A binder for this site on the acyl carrier protein of Aurantimonadaceae faces a mixed chemical problem. A phenylalanine sits between a lysine and a glutamate, next to a short, nonpolar loop, and the surrounding helices carry charges of both signs. One small surface has to accommodate both greasy side chains and groups that are costly to take out of water.

The target sequence is: MLTSAVDAASAEARAVVGPKVRAAIADILGVAKFEVTDGASLTNDLGADSLDLVEIAIELEGQFDVVLDDETVERAASVKDFVDAVMTCLARRAS

The starting binder is this nanobody: QVQLVETGGGLVQAGGSLRLSCAASGNISSIKNMGWFRQAPGKQRELVAAILHNGKARYADSVKGRFTISRDNTKGSVYLQMNSLKPEDTAVYYCAADGPPNEYTDEVYWGRGTQVTVSS

Co-folded model of the target and the binder:
Amino acid sequence: MLTSAVDAASAEARAVVGPKVRAAIADILGVAKFEVTDGASLTNDLGADSLDLVEIAIELEGQFDVVLDDETVERAASVKDFVDAVMTCLARRAS
Amino acid sequence: QVQLVETGGGLVQAGGSLRLSCAASGNISSIKNMGWFRQAPGKQRELVAAILHNGKARYADSVKGRFTISRDNTKGSVYLQMNSLKPEDTAVYYCAADGPPNEYTDEVYWGRGTQVTVSS
């Protein structure tokens, strides 16, 4: 019950957060949403530079009311990394 | 709802050309970006080319210089001109479309696919 309920709640939260993160990335980078998969490389697949990563972080911080530290942003390699970062911040806030 | 129908597939010899067309019907005003994917047997579906509403195009490295994507926004149609075809291009080609980035959904509309077979 507890473990299973937590897993289901996390999956549901990711189902809401994921599309919003991917849409923000698509908008900022000027690519189609169907290109922005969790495994996509922000730089190699989607063409992001370091300024783009900062812009993504700022947008996500505003959308989700979270703080993404500079180290997290600097190290983000994939779309999934930003989804995970937002999920982690939201999980800490809910605890 | 949007329906996508691909045409133009077929059998062609290596070095040849084909032109794929994809026509959208239904609520075509909801379409922002369009593109082409392909899937060979036993492989994952991969992006071939994407074209944004403003006409900006992006291509997989494997097709750059050989394939050209174009679109007609008023008809909701997208086209793929495929030149210098290689046996490696053999796959089912799928038309894809999605809505604006500010929509909070991953929904992608897919066509049924059209077979392209390139013989050596």
């Amino acid at each position: 019950m507890l473990t299973s309920a937590v897993d289901a709640a996390s999956a549901e939260a990711r189902a809401v957060v994921g599309p919003k993160v991917r849409a923000a990335i698509a908008d900022i980078l000027g690519v189609a949403k169907f290109e922005v998969t969790d495994g996509a490389s922000l730089t190699n697949d989607l063409g992001a530079d370091s300024l783009d990563l900062v812009e993504i972080a700022i947008e996500l911080e505003g959308q989700f009311d979270v703080v993404l530290d500079d180290e997290t942003v600097e190290r983000a390699a994939s779309v999934k990394d930003f989804v995970d970062a937002v999920m982690t911040c939201l999980a800490r806030r809910a605890s | 709802q949007v329906q996508l129908v691909e045409t133009g597939g077929g059998l062609v010899q290596a070095g040849g050309s084909l032109r794929l067309s994809c026509a959208a019907s239904g609520n075509i005003s909801s379409i922002k970006n369009m593109g082409w994917f392909r899937q060979a047997p036993g492989k994952q579906r991969e992006l071939v080319a994407a074209i944004l509403h403003n006409g900006k195009a992006r291509y997989a490295d494997s097709v750059k210089g050989r394939f050209t994507i174009s679109r007609d926004n008023t008809k909701g149609s997208v086209y793929l001109q495929m030149n210098s075809l290689k046996p490696e291009d053999t796959a089912v080609y799928y038309c894809a479309a999605d809505g604006p980035p500010n929509e909070y959904t991953d929904e992608v509309y897919w066509g049924r696919g059209t077979q392209v077979t390139v013989s050596s």

All structures and binding effects described here are computed, and none is measured at the bench. Residues are numbered sequentially along each chain, not by an antibody scheme. Each variant is made from the current lead, which at first is the starting design.

The first variant is Y104P, in CDR3, where Tyr104 rests against target Lys20. Predicted binding is essentially unchanged. Proline only grazes target Pro19 and Lys20, which suggests that the aromatic ring contributes little.

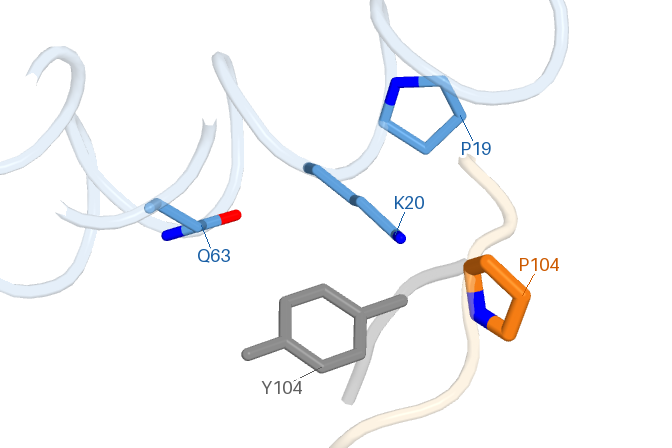
Y104P near target Pro19, Lys20 and Gln63, with the old side chain gray, the new one orange and target residues blue. In every panel, a dashed line is a polar contact in that particular model; the text follows the consensus of the predictions, so the two can differ.

M34L changes a CDR1 methionine that just brushes target Phe34. The swap is predicted to leave binding about where it was. Leucine makes the same marginal contact, so the target probably senses little difference between these two hydrophobic residues.

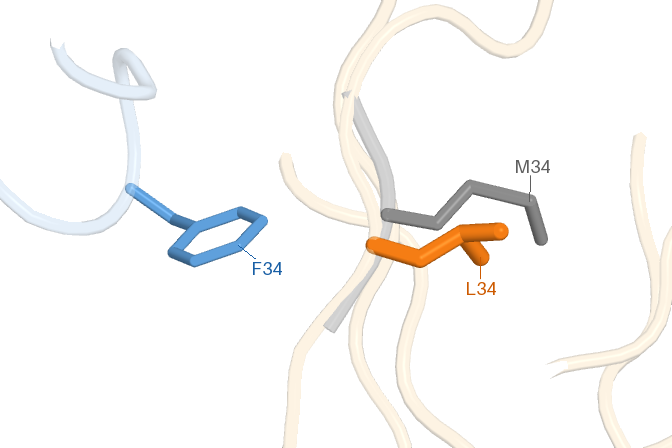
M34L beside target Phe34.

R58S+Y104W alters two loops. In CDR2, Arg58 lies against target Val31 and Glu35, forms a salt bridge with that glutamate and hydrogen-bonds to the backbone of target Asp45, while Tyr104 contacts target Lys20. The pair is predicted to diminish binding. Trp104 spreads over target Lys20, Ala24 and Gln63, but Ser58 hardly reaches Glu35, and the binder's Glu103 loses its backbone hydrogen bond to target Lys33. The added packing apparently cannot repay the lost polar contacts.

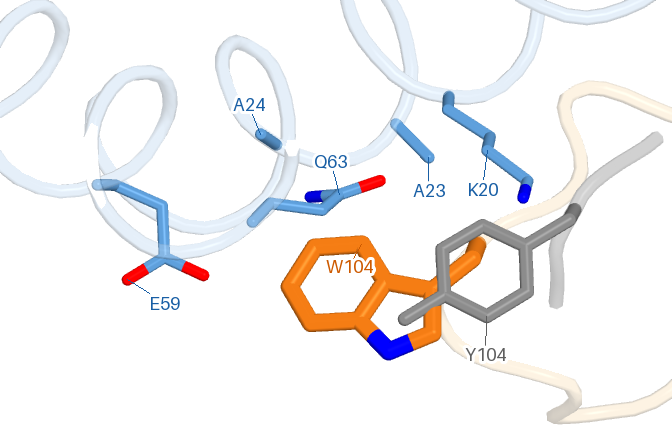
Y104W with target Lys20, Ala23, Ala24, Glu59 and Gln63.

R58I+D106L replaces the same arginine along with CDR3 Asp106, which touches target Pro19 and pairs with target Arg22. This is predicted to diminish binding sharply, and no reliable bound arrangement emerges. Neither hydrophobic replacement can form a salt bridge, a plausible cause, though their effects cannot be separated.

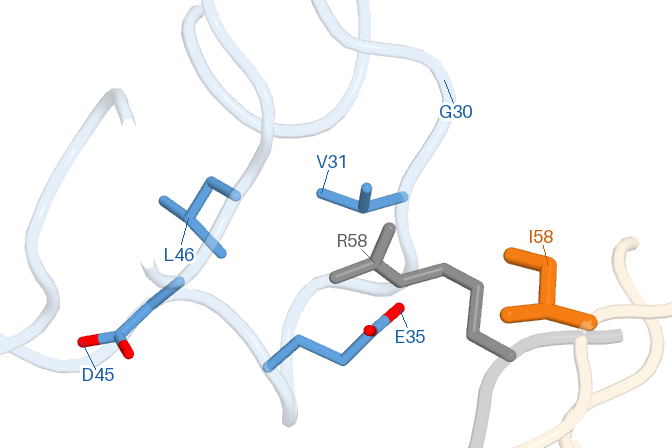
R58I with target Val31, Glu35 and Asp45.

D98V+G99Y changes neighbors in CDR3. Asp98 nestles against target Lys33 and Phe34 and hydrogen-bonds to their backbone, while Gly99 skims Lys33. Predicted binding falls steeply, leaving no dependable complex to inspect. Valine's side chain cannot accept those hydrogen bonds, and tyrosine adds bulk where there was none, so either could be responsible.

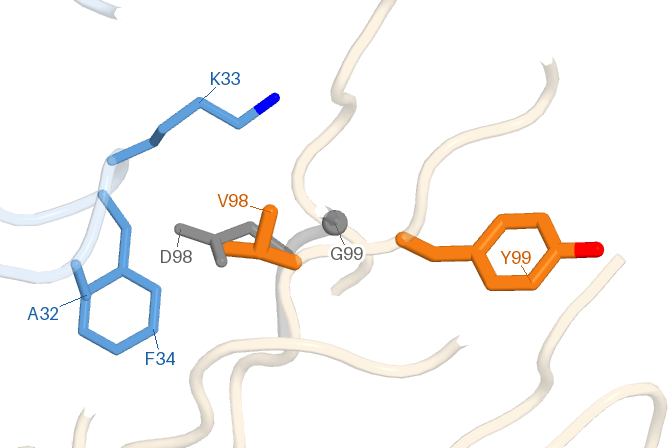
D98V+G99Y laid onto the earlier design's pose, with target Ala32, Lys33 and Phe34.

G35F puts an aromatic ring on a CDR1 glycine that lightly touches target Phe34. The change is predicted to diminish binding greatly, and the nanobody can no longer be placed with confidence. The likely reading is that glycine leaves a space for the target's ring, which a second ring would fill.

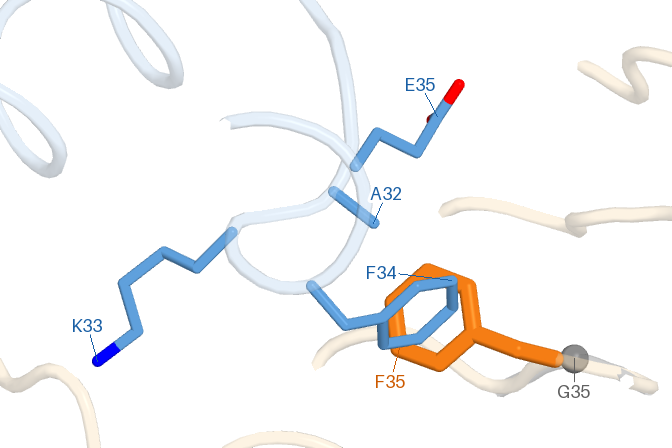
G35F laid onto the earlier design's pose, with target Ala32 through Glu35.

P101R replaces a CDR3 proline in glancing contact with target Ala23, Asp27 and Lys33. The predicted effect on binding is negligible. Arg101 gains salt bridges to target Asp27 and Glu59, but the binder's Glu103 and Thr105 lose their backbone hydrogen bonds to target Lys33. Gains and losses may simply cancel.

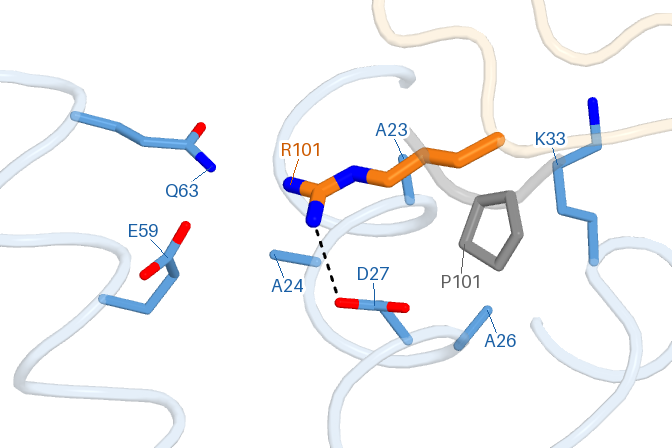
P101R with target Ala23, Asp27, Lys33 and Glu59.

Y104W alone enlarges the ring that rests on target Lys20. Predicted binding holds steady. Here tryptophan only brushes target Pro19, the binder's Asn33 picks up target Phe34, and its Pro100 and Glu103 lose backbone bonds to target Lys33. Since tryptophan is tolerated by itself, R58S is the likelier source of the loss in R58S+Y104W.

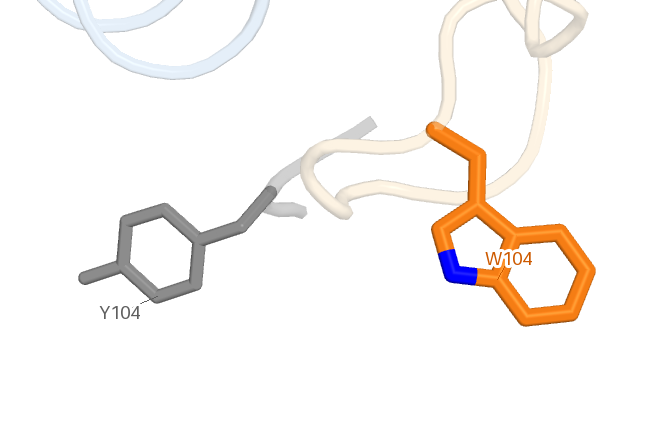
Y104W with the old binder laid onto the new pose and no target residue near enough to draw.

R58H+G99Y changes the arginine that bridges to target Glu35 and the glycine beside target Lys33. Together they are predicted to diminish binding. His58 still touches target Val31 and hydrogen-bonds to Glu35, but lacks the salt bridge and the bond to target Asp45. Tyr99 makes little contact, and the binder's Pro100, Glu103 and Thr105 lose their backbone bonds to Lys33, so both changes may contribute. That a complex persists with Tyr99 casts suspicion on D98V in the earlier pair.

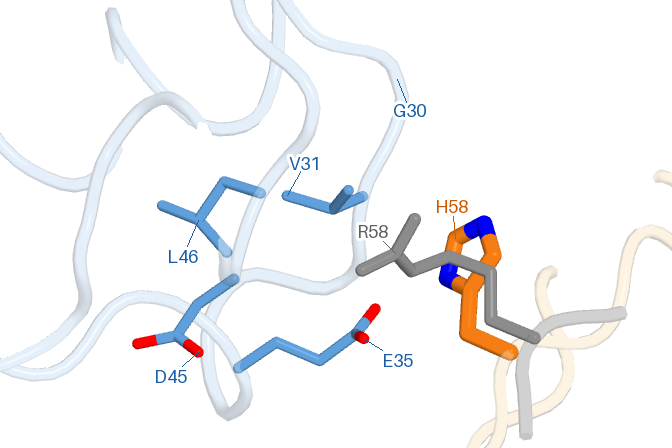
R58H with target Val31, Glu35 and Asp45.

N33D gives a negative charge to a CDR1 residue lying against target Ala32. It is predicted to boost binding, and this variant becomes the current lead. Asp33 keeps the same contact, while the binder's Pro100 and Glu103 lose backbone bonds to target Lys33, so the contacts do not explain the gain. Longer-range attraction to that lysine is one possibility.

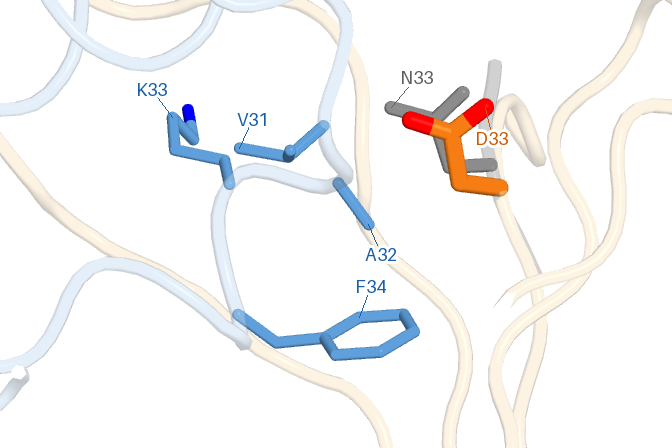
N33D with target Val31, Ala32, Lys33 and Phe34.

Y104P returns on the Asp33 background, where Tyr104 only skirts target Ala15, Pro19 and Lys20. Binding is predicted to stay level, so the tyrosine remains. Pro104 settles against Lys20 and the binder's Glu103 regains its backbone bond to target Lys33. Position 104 again seems permissive.

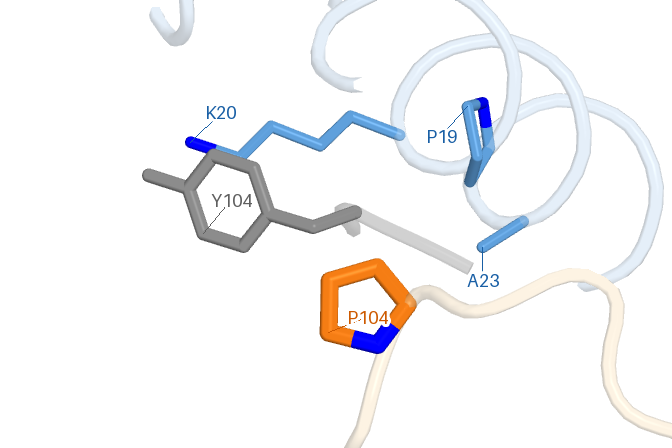
Y104P with the old binder laid onto the new pose, near target Pro19, Lys20 and Ala23.

D33E lengthens the acidic side chain next to target Ala32 by one methylene. The change is predicted to diminish binding. Glu33 still contacts the alanine and carries the same charge, so charge alone is evidently not enough. The shorter aspartate may position its carboxylate better or give up less flexibility.

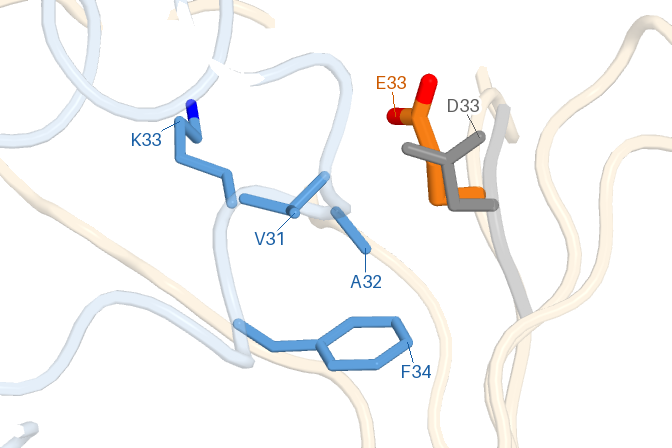
D33E with target Val31, Ala32, Lys33 and Phe34.

G35I+A97S enlarges Gly35 in CDR1 and Ala97 in CDR3, both at the edge of target Phe34. Predicted binding drops severely, and no trustworthy pose remains. As with G35F, crowding of the target's ring is a reasonable explanation, although the serine may share the blame.

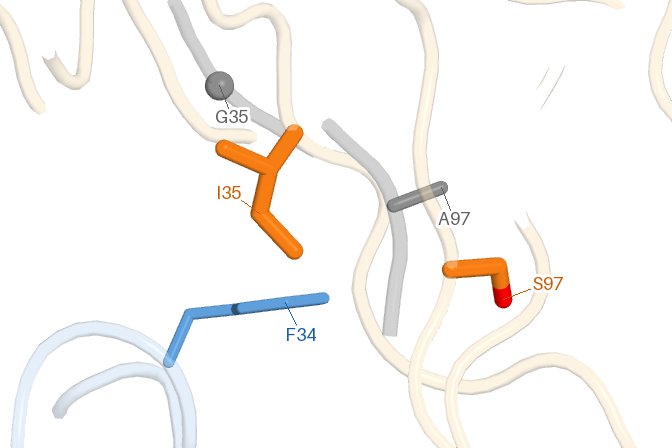
G35I+A97S beside target Phe34.

G99L+V108L introduces two leucines into CDR3. In the current lead Gly99 has no consistent target contact, while Val108 lies against target Phe34. The combination is predicted to boost binding, and both changes are carried forward with Asp33. Leu108 stays on the ring, perhaps covering it more fully, and Leu99 finds no steady partner. New salt bridges join binder Lys32 to target Asp27 and binder Asp106 to target Lys33, while binder Asp98 lets go of that lysine. The gain could reflect packing or a resettled loop, and neither leucine can be credited alone.

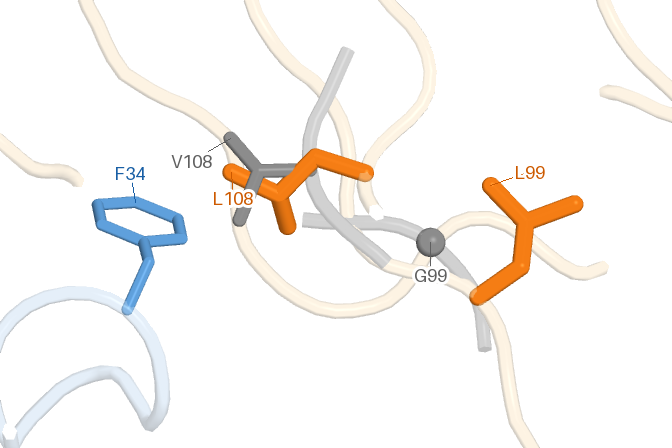
G99L+V108L with target Phe34.

Y104W+L108I changes the tyrosine now grazing target Pro19 and Lys20, and the leucine on target Phe34. This variant is predicted to diminish binding. Ile108 still meets the ring, but Trp104 has no lasting contact. The binder's Ala96 gains contact with Phe34 and its Asp98 returns to target Lys33, while its Ala50, Asn102 and Glu103 lose interactions with target Glu35, Lys33 and Lys20, respectively. Y104W was neutral on an earlier background, so isoleucine's branching close to the backbone is the more likely, though unproven, cause.

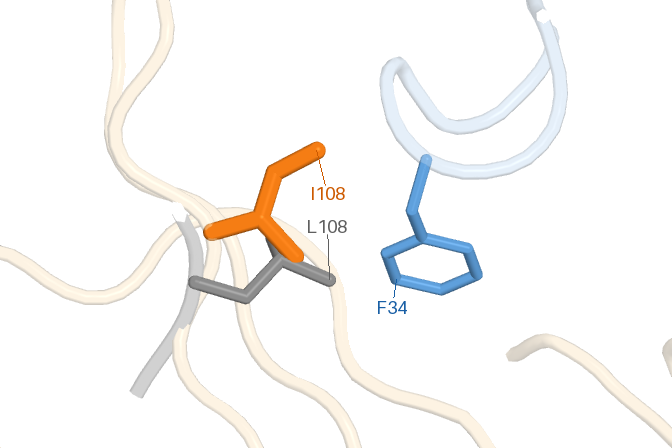
L108I beside target Phe34.

D98W+N102Y places two aromatic residues in CDR3. Asp98 currently touches target Phe34, and Asn102 lies against target Lys33, hydrogen-bonding to it through its own backbone. The pair is predicted to diminish binding drastically, with no well-defined complex. Such large rings may not fit this close to the target, and both variants that replace Asp98 fare similarly.

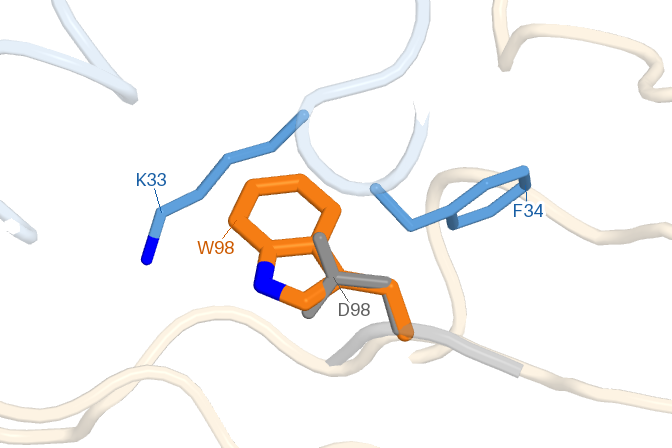
D98W laid onto the earlier design's pose, with target Lys33 and Phe34.

D33G removes the side chain that rests on target Ala32. A large loss of binding is predicted, and the binder's placement becomes uncertain. Glycine gives up both packing and charge, and may also loosen CDR1.

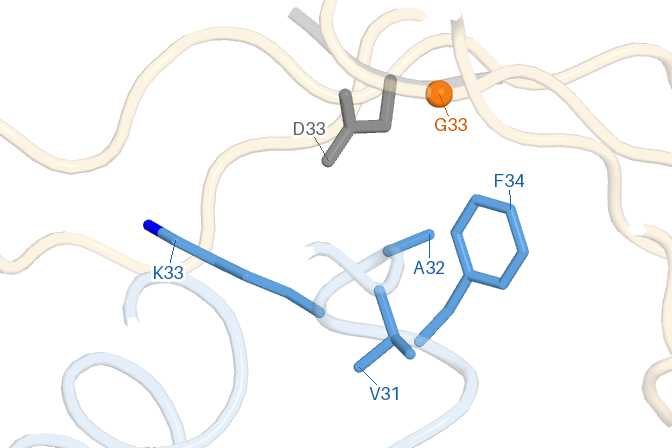
D33G with target Val31, Ala32, Lys33 and Phe34.

T105Y replaces a CDR3 threonine whose backbone hydrogen-bonds to target Lys33. This single change is predicted to diminish binding greatly. Tyr105 has no stable target contact, the binder's Asn102 also loses its bond to Lys33, and its Glu103 and Ala50 come away from target Lys20 and Glu35, respectively. Although the original contact uses the backbone, the threonine side chain probably helps shape the loop that presents it.

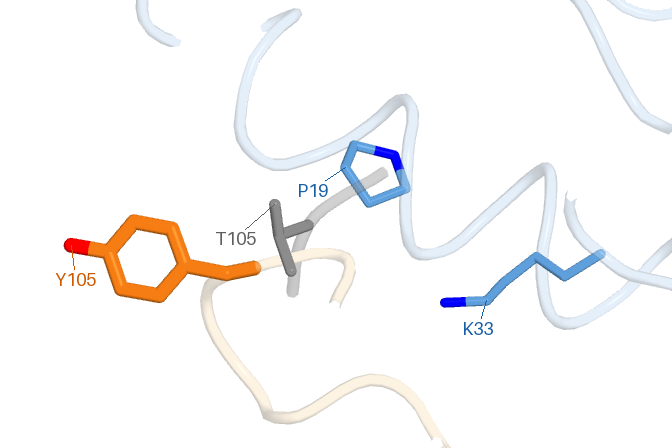
T105Y with target Pro19 and Lys33.

P100A changes a CDR3 proline that has no persistent target contact in the current lead. It is predicted to boost binding and is kept. Alanine makes no steady contact either, and the binder's Ala50 loses its packing against target Glu35, so the contacts offer no explanation. Releasing proline's backbone constraint might let the loop sit more comfortably.

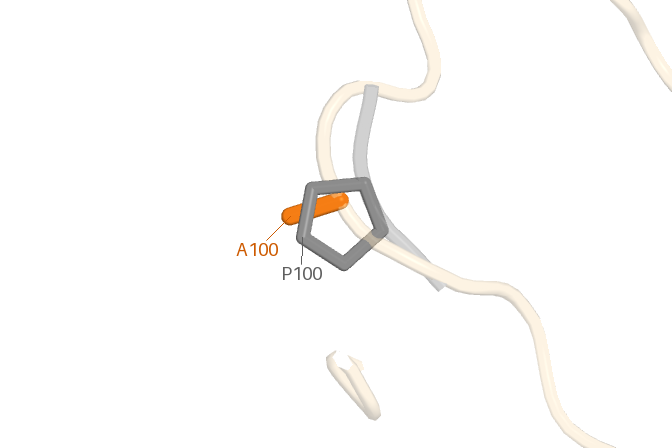
P100A, with no target residue close enough to draw.

The best design overall is N33D+G99L+P100A+V108L. Together these changes are predicted to boost binding greatly over the start, and the interface is modelled with confidence.

Its sequence is: QVQLVETGGGLVQAGGSLRLSCAASGNISSIKDMGWFRQAPGKQRELVAAILHNGKARYADSVKGRFTISRDNTKGSVYLQMNSLKPEDTAVYYCAADLAPNEYTDELYWGRGTQVTVSS

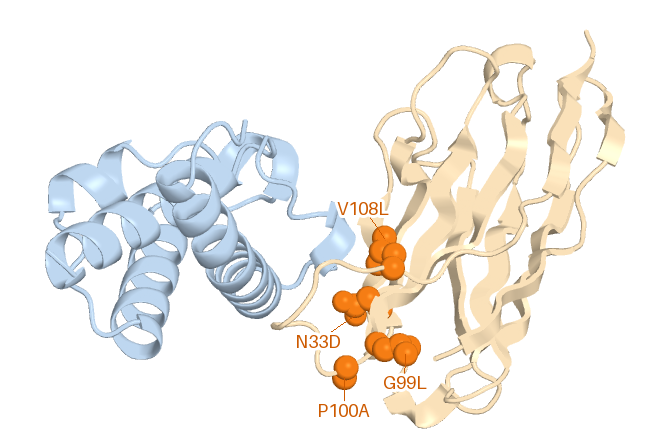
The whole final complex, with the target pale blue, the binder pale orange and the side chains that differ from the start as orange spheres.

For this target, the predictions favor a hydrophobic pocket around its Phe34, lined by binder Phe37, Leu47, Ala50 and Leu108. Binder position 35 is best left as glycine, apparently to make room for the ring. Leucine at 108, accompanied by Leu99, does better than the tested combinations with valine or isoleucine there.

Around the pocket, they favor matched charges: binder Arg58 with target Glu35, binder Asp106 with target Arg22 and Lys33, and binder Lys32 with target Asp27. Binder position 33, against target Ala32, prefers the short, acidic aspartate to asparagine, glutamate or glycine. CDR3 does best with Asp98 retained, alanine at 100, and the backbones of Asn102 and Thr105 offered to target Lys33. Binder positions 34, 101 and 104 tolerate the single changes tried but gain nothing from them. The predictions argue against crowding the phenylalanine, trading away the salt bridges, and putting bulky aromatics at binder position 105 or at 98 and 102 together.